# Nanobody mutations against a predicted peroxiredoxin from Hyphomicrobiales

Target sequence: MHFAISATYGPTDPTRAMLPFIFATSAVQSGDSVTLMLFADAVFTAIEGVGAKLVPVGPPNRYEEIAAHPNVTLMVCKPCVEARGLAASALDKRVKLAGMNEFHAAAKQPDSRVVNF

Starting nanobody (both chains numbered sequentially): QVQLVESGGGLVQAGGSLRLSCAASGSVSDIIAMGWYRQAPGKERELVAAIFISDDRTYYADSVKGRFTISRDNAKNTVYLQMNSLKPEDTAVYYCAAKLEDPLPAYWGQGTQVTVSS

Folding the sequences together gives this model.
């Protein structure tokens, strides 16, 4: 099964920022694949060095495991990055700059489920 | 298509060392990351270590940090896992995996058994 996960919370709410990564961890441990798209302020989590240093209240930090996972495509919304003045070179090199078309394609796959955070 | 062949597994006493190898063949230029995963009986497959081809950035699970080292040989399209200070808890089937730019499919090897006796 494939999960298309959207995330909108960034580092100013580190618990909510981490929840999509917790869901992705459960999915890949069950043998599922994941497209995780970071929209809006969630793009800040993808700045090099930021996601791994989040300190959520309760759940563990799963950023590095998910960014490294072969069944995960970690996407960052390119228009969201540009609107926030972030240079692409400032982002984690493992992310894919993408847009709503790429997220829609992932959500549309057979046997796909959408989860929004 | 990518084929992955693991080797180097076996039986070793606690405190010992093993070196796993994973040779990639086929469309190897499409590989962006390689990693080692393990599955103990009755447990889910977990990511142990990974390496990204573009910059050699590595990841290690907390349970293996300081004991395991992932490395690669570009000329041979081979990834290695040096496992030191082995513990009985490291007993598992170890799988090599390759991630391509296209999110589907990830490619997996057949697995190699590592058994650590106490």
């Amino acid at each position: 099964m494939h999960f298309a996960i959207s995330a909108t919370y960034g580092p100013t709410d580190p618990t909510r920022a981490m929840l999509p990564f917790i869901f992705a961890t459960s999915a890949v441990q069950s043998g599922d694949s994941v497209t995780l798209m970071l929209f809006a302020d969630a793009v800040f989590t993808a700045i090099e060095g930021v996601g791994a240093k989040l300190v959520p209240v309760g759940p563990p930090n799963r950023y590095e495991e998910i960014a490294a996972h072969p069944n995960v495509t970690l996407m960052v919304c390119k228009p969201c990055v540009e609107a926030r003045g972030l240079a692409a070179s400032a982002l984690d090199k493992r992310v894919k700059l993408a847009g709503m078309n790429e997220f829609h394609a992932a959500a549309k796959q057979p046997d796909s489920r959408v989860v929004n955070f | 298509q990518v084929q992955l062949v693991e080797s180097g597994g076996g039986l070793v006493q606690a405190g010992g060392s093993l070196r796993l190898s994973c040779a990639a063949s086929g469309s190897v230029s499409d590989i962006i990351a390689m990693g080692w995963y393990r599955q103990a009986p009755g447990k889910e497959r977990e990511l142990v270590a990974a390496i990204f081809i573009s910059d050699d950035r590595t990841y290690y699970a907390d349970s293996v940090k300081g004991r395991f080292t992932i490395s690669r040989d570009n000329a041979k399209n081979t990834v290695y896992l040096q496992m030191n200070s082995l513990k009985p808890e490291d007993t598992a089937v170890y799988y090599c995996a390759a991630k391509l730019e296209d999110p589907l499919p990830a490619y997996w090897g057949q697995g190699t058994q590592v058994t650590v006796s106490s």

All statements about binding rest on assessments of modelled interfaces, so structures and outcomes alike were computed, not measured.

## Tyrosine 59 to phenylalanine

Mutating the nanobody's tyrosine 59 to phenylalanine was predicted to destabilize the complex relative to the starting baseline. In CDR2, Tyr59 had packed against the target's helical residues Glu65 and Ala68, whereas the mutant could not be placed reliably. Only the hydroxyl was removed, suggesting that a polar tip suited this partly acidic surface.

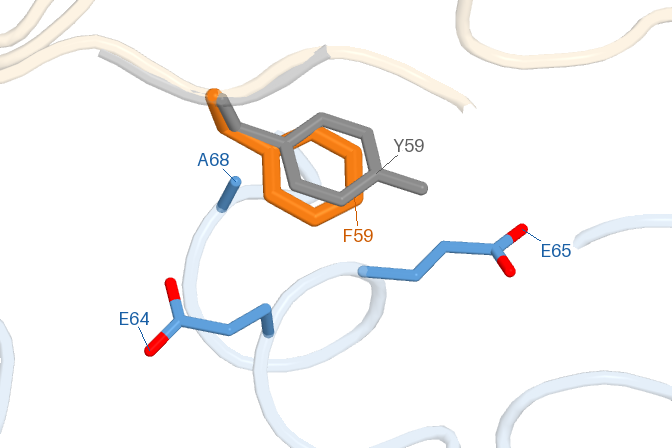
Tyrosine 59 to phenylalanine, overlaid on the baseline pose near target Glu64, Glu65 and Ala68, with the old side chain gray, the new one orange and target residues blue. These views use one predicted model apiece and draw its polar contacts as dashes; the text goes by what most predictions agree on, which may be fewer bonds.

## Aspartate 102 to glutamate and proline 103 to alanine

Two CDR3 mutations, aspartate 102 to glutamate and proline 103 to alanine, were together predicted to stabilize the complex. Asp102 had lacked a steady partner, but the longer Glu102 formed a salt bridge with target Lys96. Ala103 gave up the proline's marginal contact with target Pro70. Target Asn71 gained packing from nanobody Leu104 and a hydrogen bond from the backbone of nanobody Ala106. Added reach and a more flexible loop may both have helped, although neither mutation was tested alone. This design became the baseline.

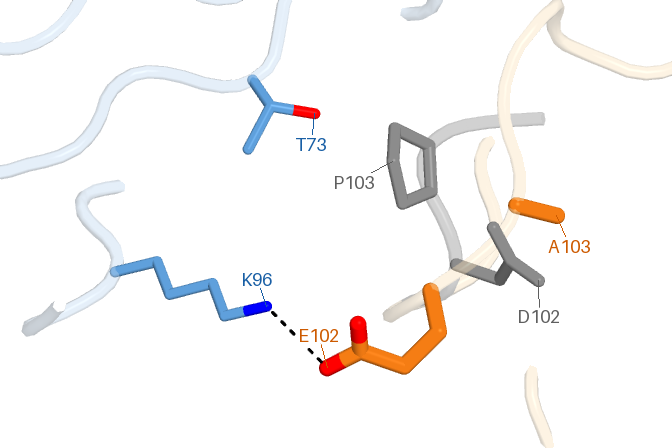
Aspartate 102 to glutamate and proline 103 to alanine, with target Thr73 and Lys96.

## Tyrosine 59 to glutamine and proline 105 to isoleucine

Strong destabilization was predicted for tyrosine 59 to glutamine combined with proline 105 to isoleucine. Tyr59 had rested on target Glu64, Glu65 and Ala68, while Pro105 in CDR3 only grazed target Ser33 and Asn71. No dependable pose emerged. Losing the aromatic ring or the proline's backbone constraint could each have been responsible.

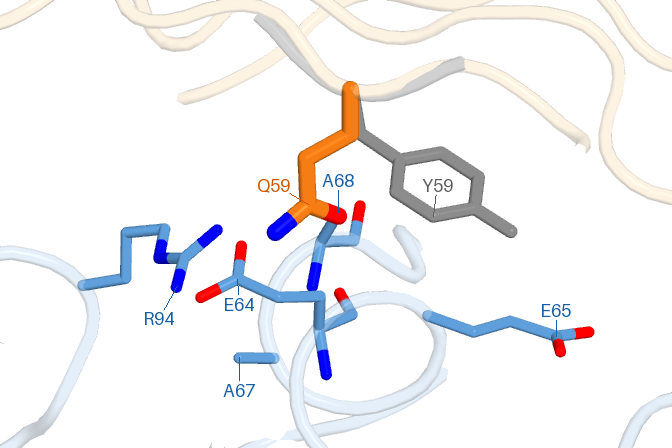
Tyrosine 59 to glutamine, overlaid on the baseline pose near target Glu64, Glu65, Ala67, Ala68 and Arg94.

## Arginine 57 to glutamine

Changing arginine 57 to glutamine was predicted to destabilize the complex severely. This CDR2 arginine had formed salt bridges with target Glu48, Glu64 and Asp92 and packed against target Arg94 despite their like charges. Neutral glutamine could not form such bridges, which probably explained the uncertain placement of the mutant.

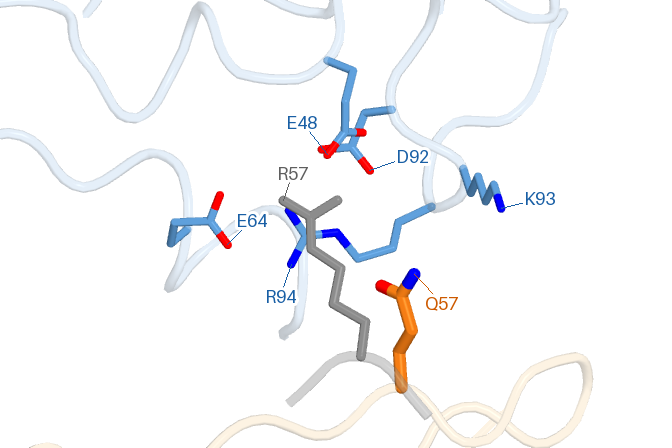
Arginine 57 to glutamine, with target Glu48, Glu64, Asp92, Lys93 and Arg94.

## Alanine 97 to leucine and lysine 99 to isoleucine

The design pairing alanine 97 to leucine with lysine 99 to isoleucine gave a much less stable predicted complex. In CDR3, Ala97 had lightly touched target Pro70, while Lys99 packed on that proline and hydrogen-bonded to the backbone of target Val72. The model found no convincing arrangement for the mutant. Crowding by leucine and loss of the lysine's amine were both plausible causes.

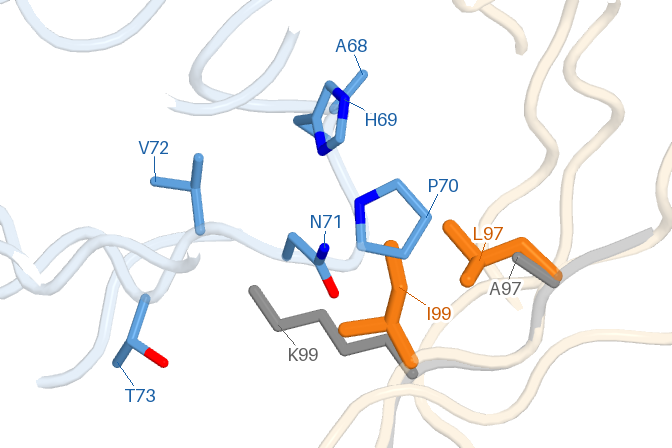
Alanine 97 to leucine and lysine 99 to isoleucine, overlaid on the baseline pose near target Ala68 through Thr73.

## Aspartate 30 to glutamate

Aspartate 30 to glutamate, in CDR1, was predicted to stabilize the complex. Neither side chain contacted the target consistently. Nanobody Ala106 gained packing against target Asn71, but the contacts did not explain how the mutation brought this about. Glu30 was carried into the new baseline.

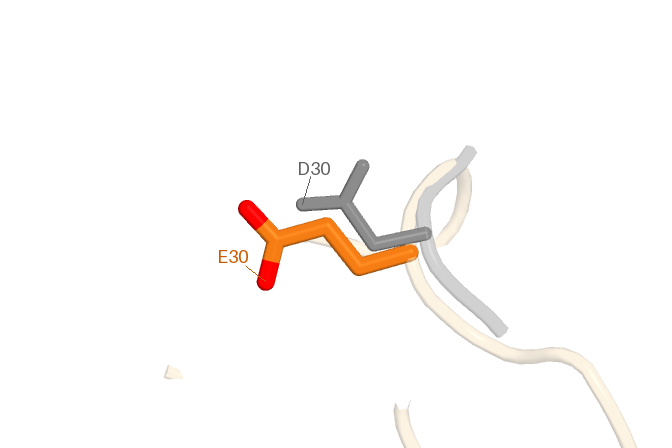
Aspartate 30 to glutamate, with no target residue close enough to be drawn.

## Alanine 97 to serine

A large predicted loss of stability followed the mutation of alanine 97 to serine. Ala97 had packed on target Pro70 in this baseline, and the serine design lacked a reliable pose. A hydroxyl was probably costly to bury against the proline ring. Together with the leucine design, this suggested a site suited to a small, nonpolar residue.

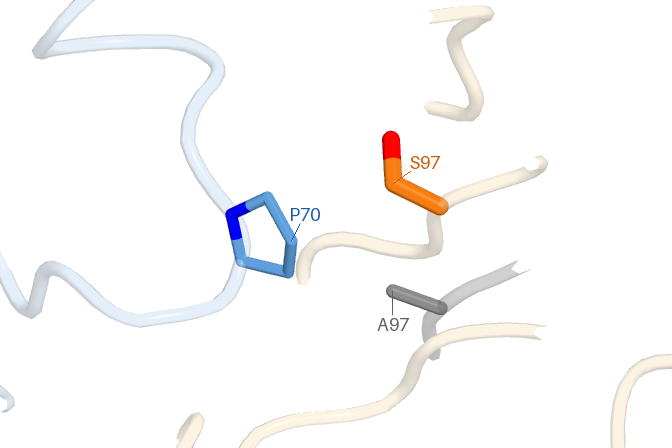
Alanine 97 to serine, with target Pro70.

## Phenylalanine 52 to alanine

Replacing phenylalanine 52 with alanine left the predicted stability essentially unchanged. The CDR2 ring had packed on target Ala68 and Arg94, whereas alanine made no lasting contact. That packing therefore appeared dispensable. The baseline kept Phe52.

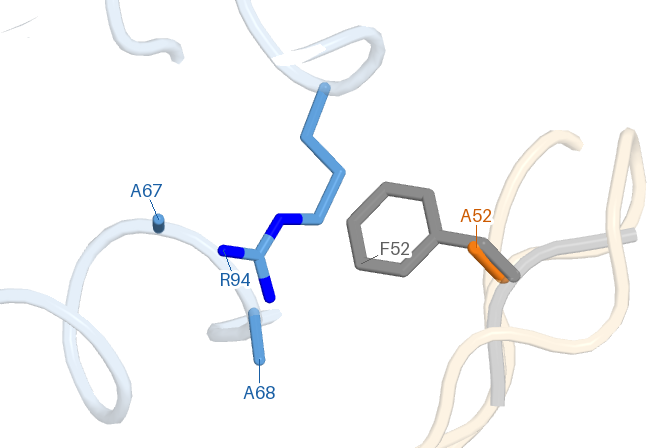
Phenylalanine 52 to alanine, with target Ala67, Ala68 and Arg94.

## Alanine 106 to glycine

The nanobody's alanine 106 to glycine mutation was predicted to destabilize the complex. In CDR3, Ala106 had packed on target Pro70 and Asn71. Glycine lost this packing but kept the backbone hydrogen bond to Asn71 and added one to the Pro70 backbone, while nanobody Leu104 gained contact with target Val72. These gains apparently did not offset the missing methyl group or glycine's greater flexibility.

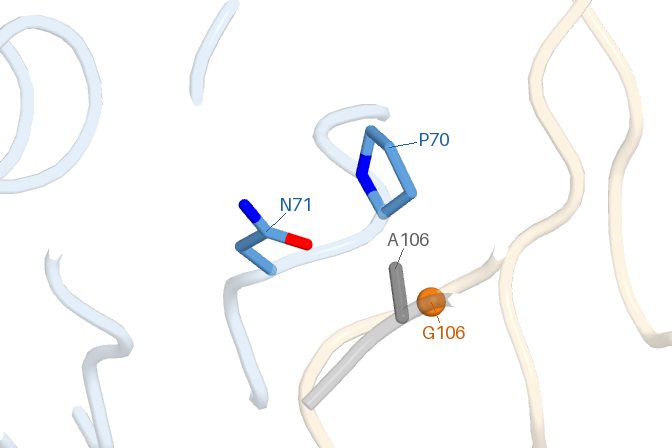
Alanine 106 to glycine, with target Pro70 and Asn71.

## Alanine 103 to isoleucine

With alanine 103 mutated to isoleucine, the modelled complex was destabilized. Neither residue engaged the target steadily, but nanobody Ala106 no longer packed on target Asn71. The bulky, branched side chain may have shifted CDR3.

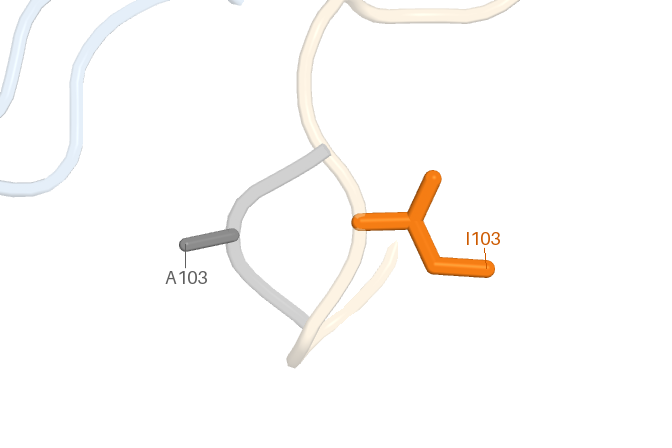
Alanine 103 to isoleucine, with the baseline laid onto the new pose and no target residue near enough to be drawn.

## Phenylalanine 52 to aspartate

Phenylalanine 52 to aspartate was predicted to destabilize the complex sharply. In place of the ring's packing on target Ala68 and Arg94, no trustworthy interface was obtained. Since alanine had been tolerated, the missing ring was an unlikely cause. A partly buried carboxylate was the likelier problem, even with the target's positive Arg94 nearby.

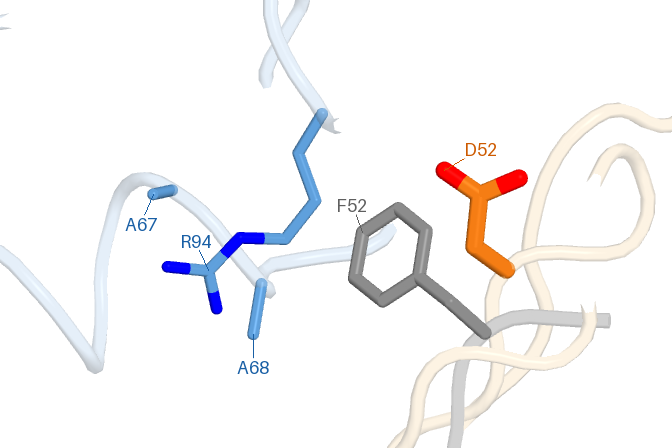
Phenylalanine 52 to aspartate, with target Ala67, Ala68 and Arg94.

## Arginine 57 to lysine

The prediction for arginine 57 to lysine was a marked destabilization. Lysine preserved the charge that had paired with target Glu48, Glu64 and Asp92, yet the nanobody's position became uncertain. As glutamine had also fared poorly, the site probably needed arginine's broad, flat guanidinium group, which can bridge several carboxylates and stack against another arginine.

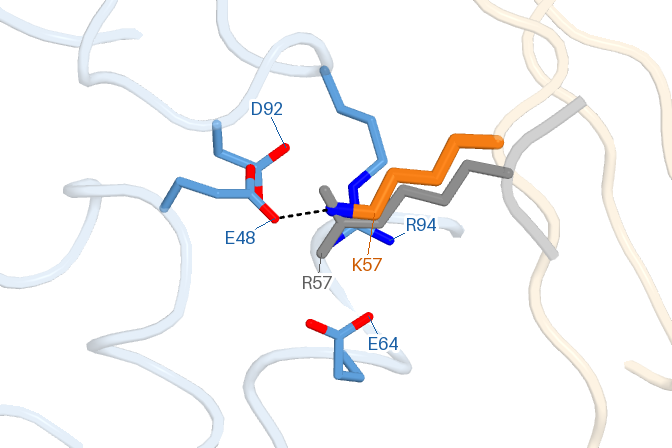
Arginine 57 to lysine, with target Glu48, Glu64, Asp92 and Arg94.

## Arginine 57 to asparagine and lysine 99 to threonine

Combining arginine 57 to asparagine with lysine 99 to threonine greatly destabilized the predicted complex. The short, neutral replacements removed both the arginine that bridged the target's acidic cluster and the lysine that reached past target Pro70 to the Val72 backbone. No credible pose remained. Given the other Arg57 results, that loss alone could have sufficed, leaving the role of Lys99 unresolved.

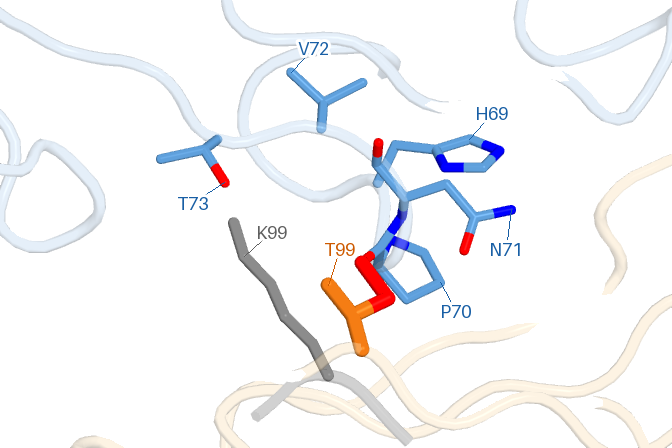
Lysine 99 to threonine, with target His69 through Thr73.

## Arginine 57 to glutamine and alanine 106 to serine

Arginine 57 to glutamine together with alanine 106 to serine was predicted to be strongly destabilizing. The design removed the Arg57 salt bridges, introduced a hydroxyl where nanobody Ala106 had met target Pro70 and Asn71, and could not be positioned with confidence. Gln57 alone had behaved similarly in an earlier baseline, so little could be inferred about the serine.

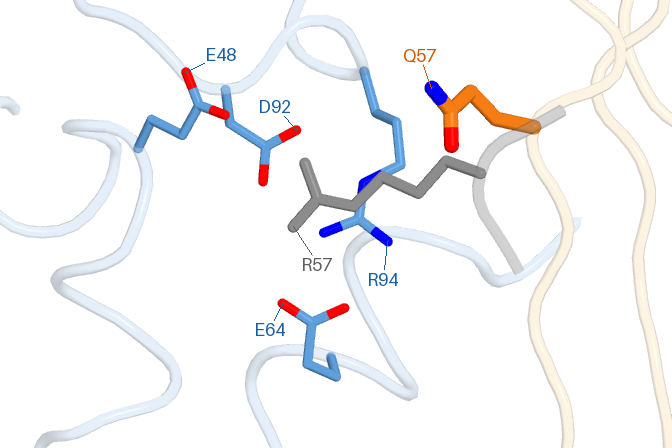
Arginine 57 to glutamine, with target Glu48, Glu64, Asp92 and Arg94.

## Alanine 33 to lysine

Mutating alanine 33 to lysine was predicted to stabilize the complex substantially. In CDR1, Ala33 had made no steady contact, whereas Lys33 hydrogen-bonded to the backbone of target Ala67, His69 and Val72. These residues lay at the end of a helix and just beyond it, where exposed carbonyl oxygens probably offered a favorable site for a positive amine.

Neighboring contacts also shifted. Nanobody Lys99 exchanged its bond to the target's Val72 backbone for hydrogen bonding and packing with Thr73, and nanobody Phe52 traded target Ala68 for Lys93. This design became the baseline.

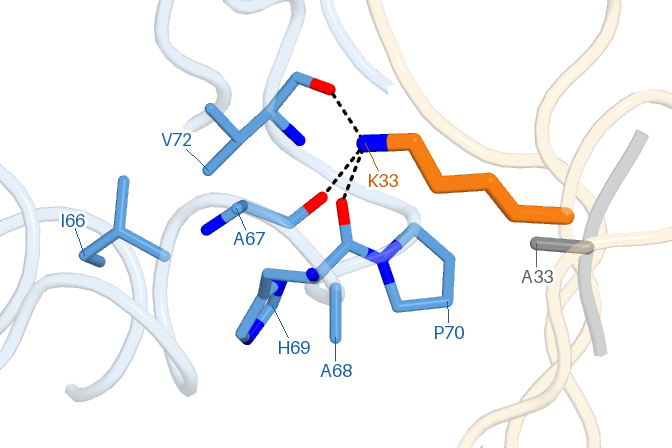
Alanine 33 to lysine, with target Ile66, Ala67, Ala68, His69, Pro70 and Val72.

## Glutamate 101 to tyrosine

Glutamate 101 to tyrosine produced a steep drop in predicted stability. In CDR3, Glu101 had only brushed target Lys96, yet the mutant had no well-defined pose. So slight a contact did not explain the effect, although lost electrostatic attraction or an altered loop shape may have contributed.

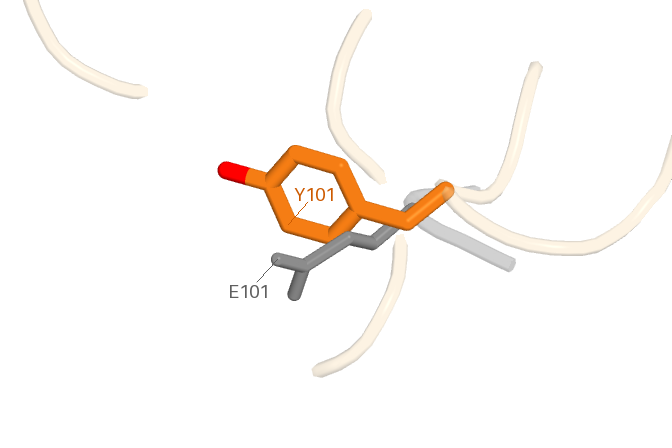
Glutamate 101 to tyrosine, with no target residue close enough to be drawn.

## Final design and target preferences

The best design carried Glu30, Lys33, Glu102 and Ala103. It was predicted to form a far more stable complex than the starting nanobody, and its interface was modelled with confidence.

Final sequence: QVQLVESGGGLVQAGGSLRLSCAASGSVSEIIKMGWYRQAPGKERELVAAIFISDDRTYYADSVKGRFTISRDNAKNTVYLQMNSLKPEDTAVYYCAAKLEEALPAYWGQGTQVTVSS

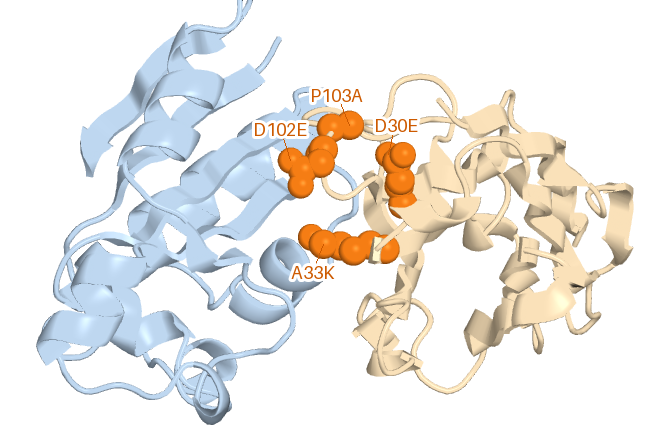
The whole final complex, with the target pale blue, the nanobody pale orange and side chains that differ from the start as orange spheres.

The predictions favored two positively charged anchors on the nanobody: Arg57 for the target's Glu48, Glu64 and Asp92 cluster, and Lys33 for the backbone at the helix end. They also favored Tyr59, with its hydroxyl, along that helix, and small nonpolar alanines at 97 and 106 against target Pro70. Glu102 opposite target Lys96, and Lys99 against target Pro70 and Thr73, appeared suitable but were never assessed singly. Glu30 and Glu101 were preferred for unclear reasons.

Other contacts went untested. Framework Tyr37 and Leu47 met target His69, framework Glu44 met target Gln29, CDR2 Ala50 met target Ala68, and CDR3 Leu104 packed on the target's His2, Ala106 and Gln109.

The predictions disfavored every replacement tried for Arg57, even lysine, as well as phenylalanine at 59, serine at 97, tyrosine at 101, isoleucine at 103 and glycine at 106. Nanobody position 52 could do without its ring but did not tolerate aspartate's negative charge.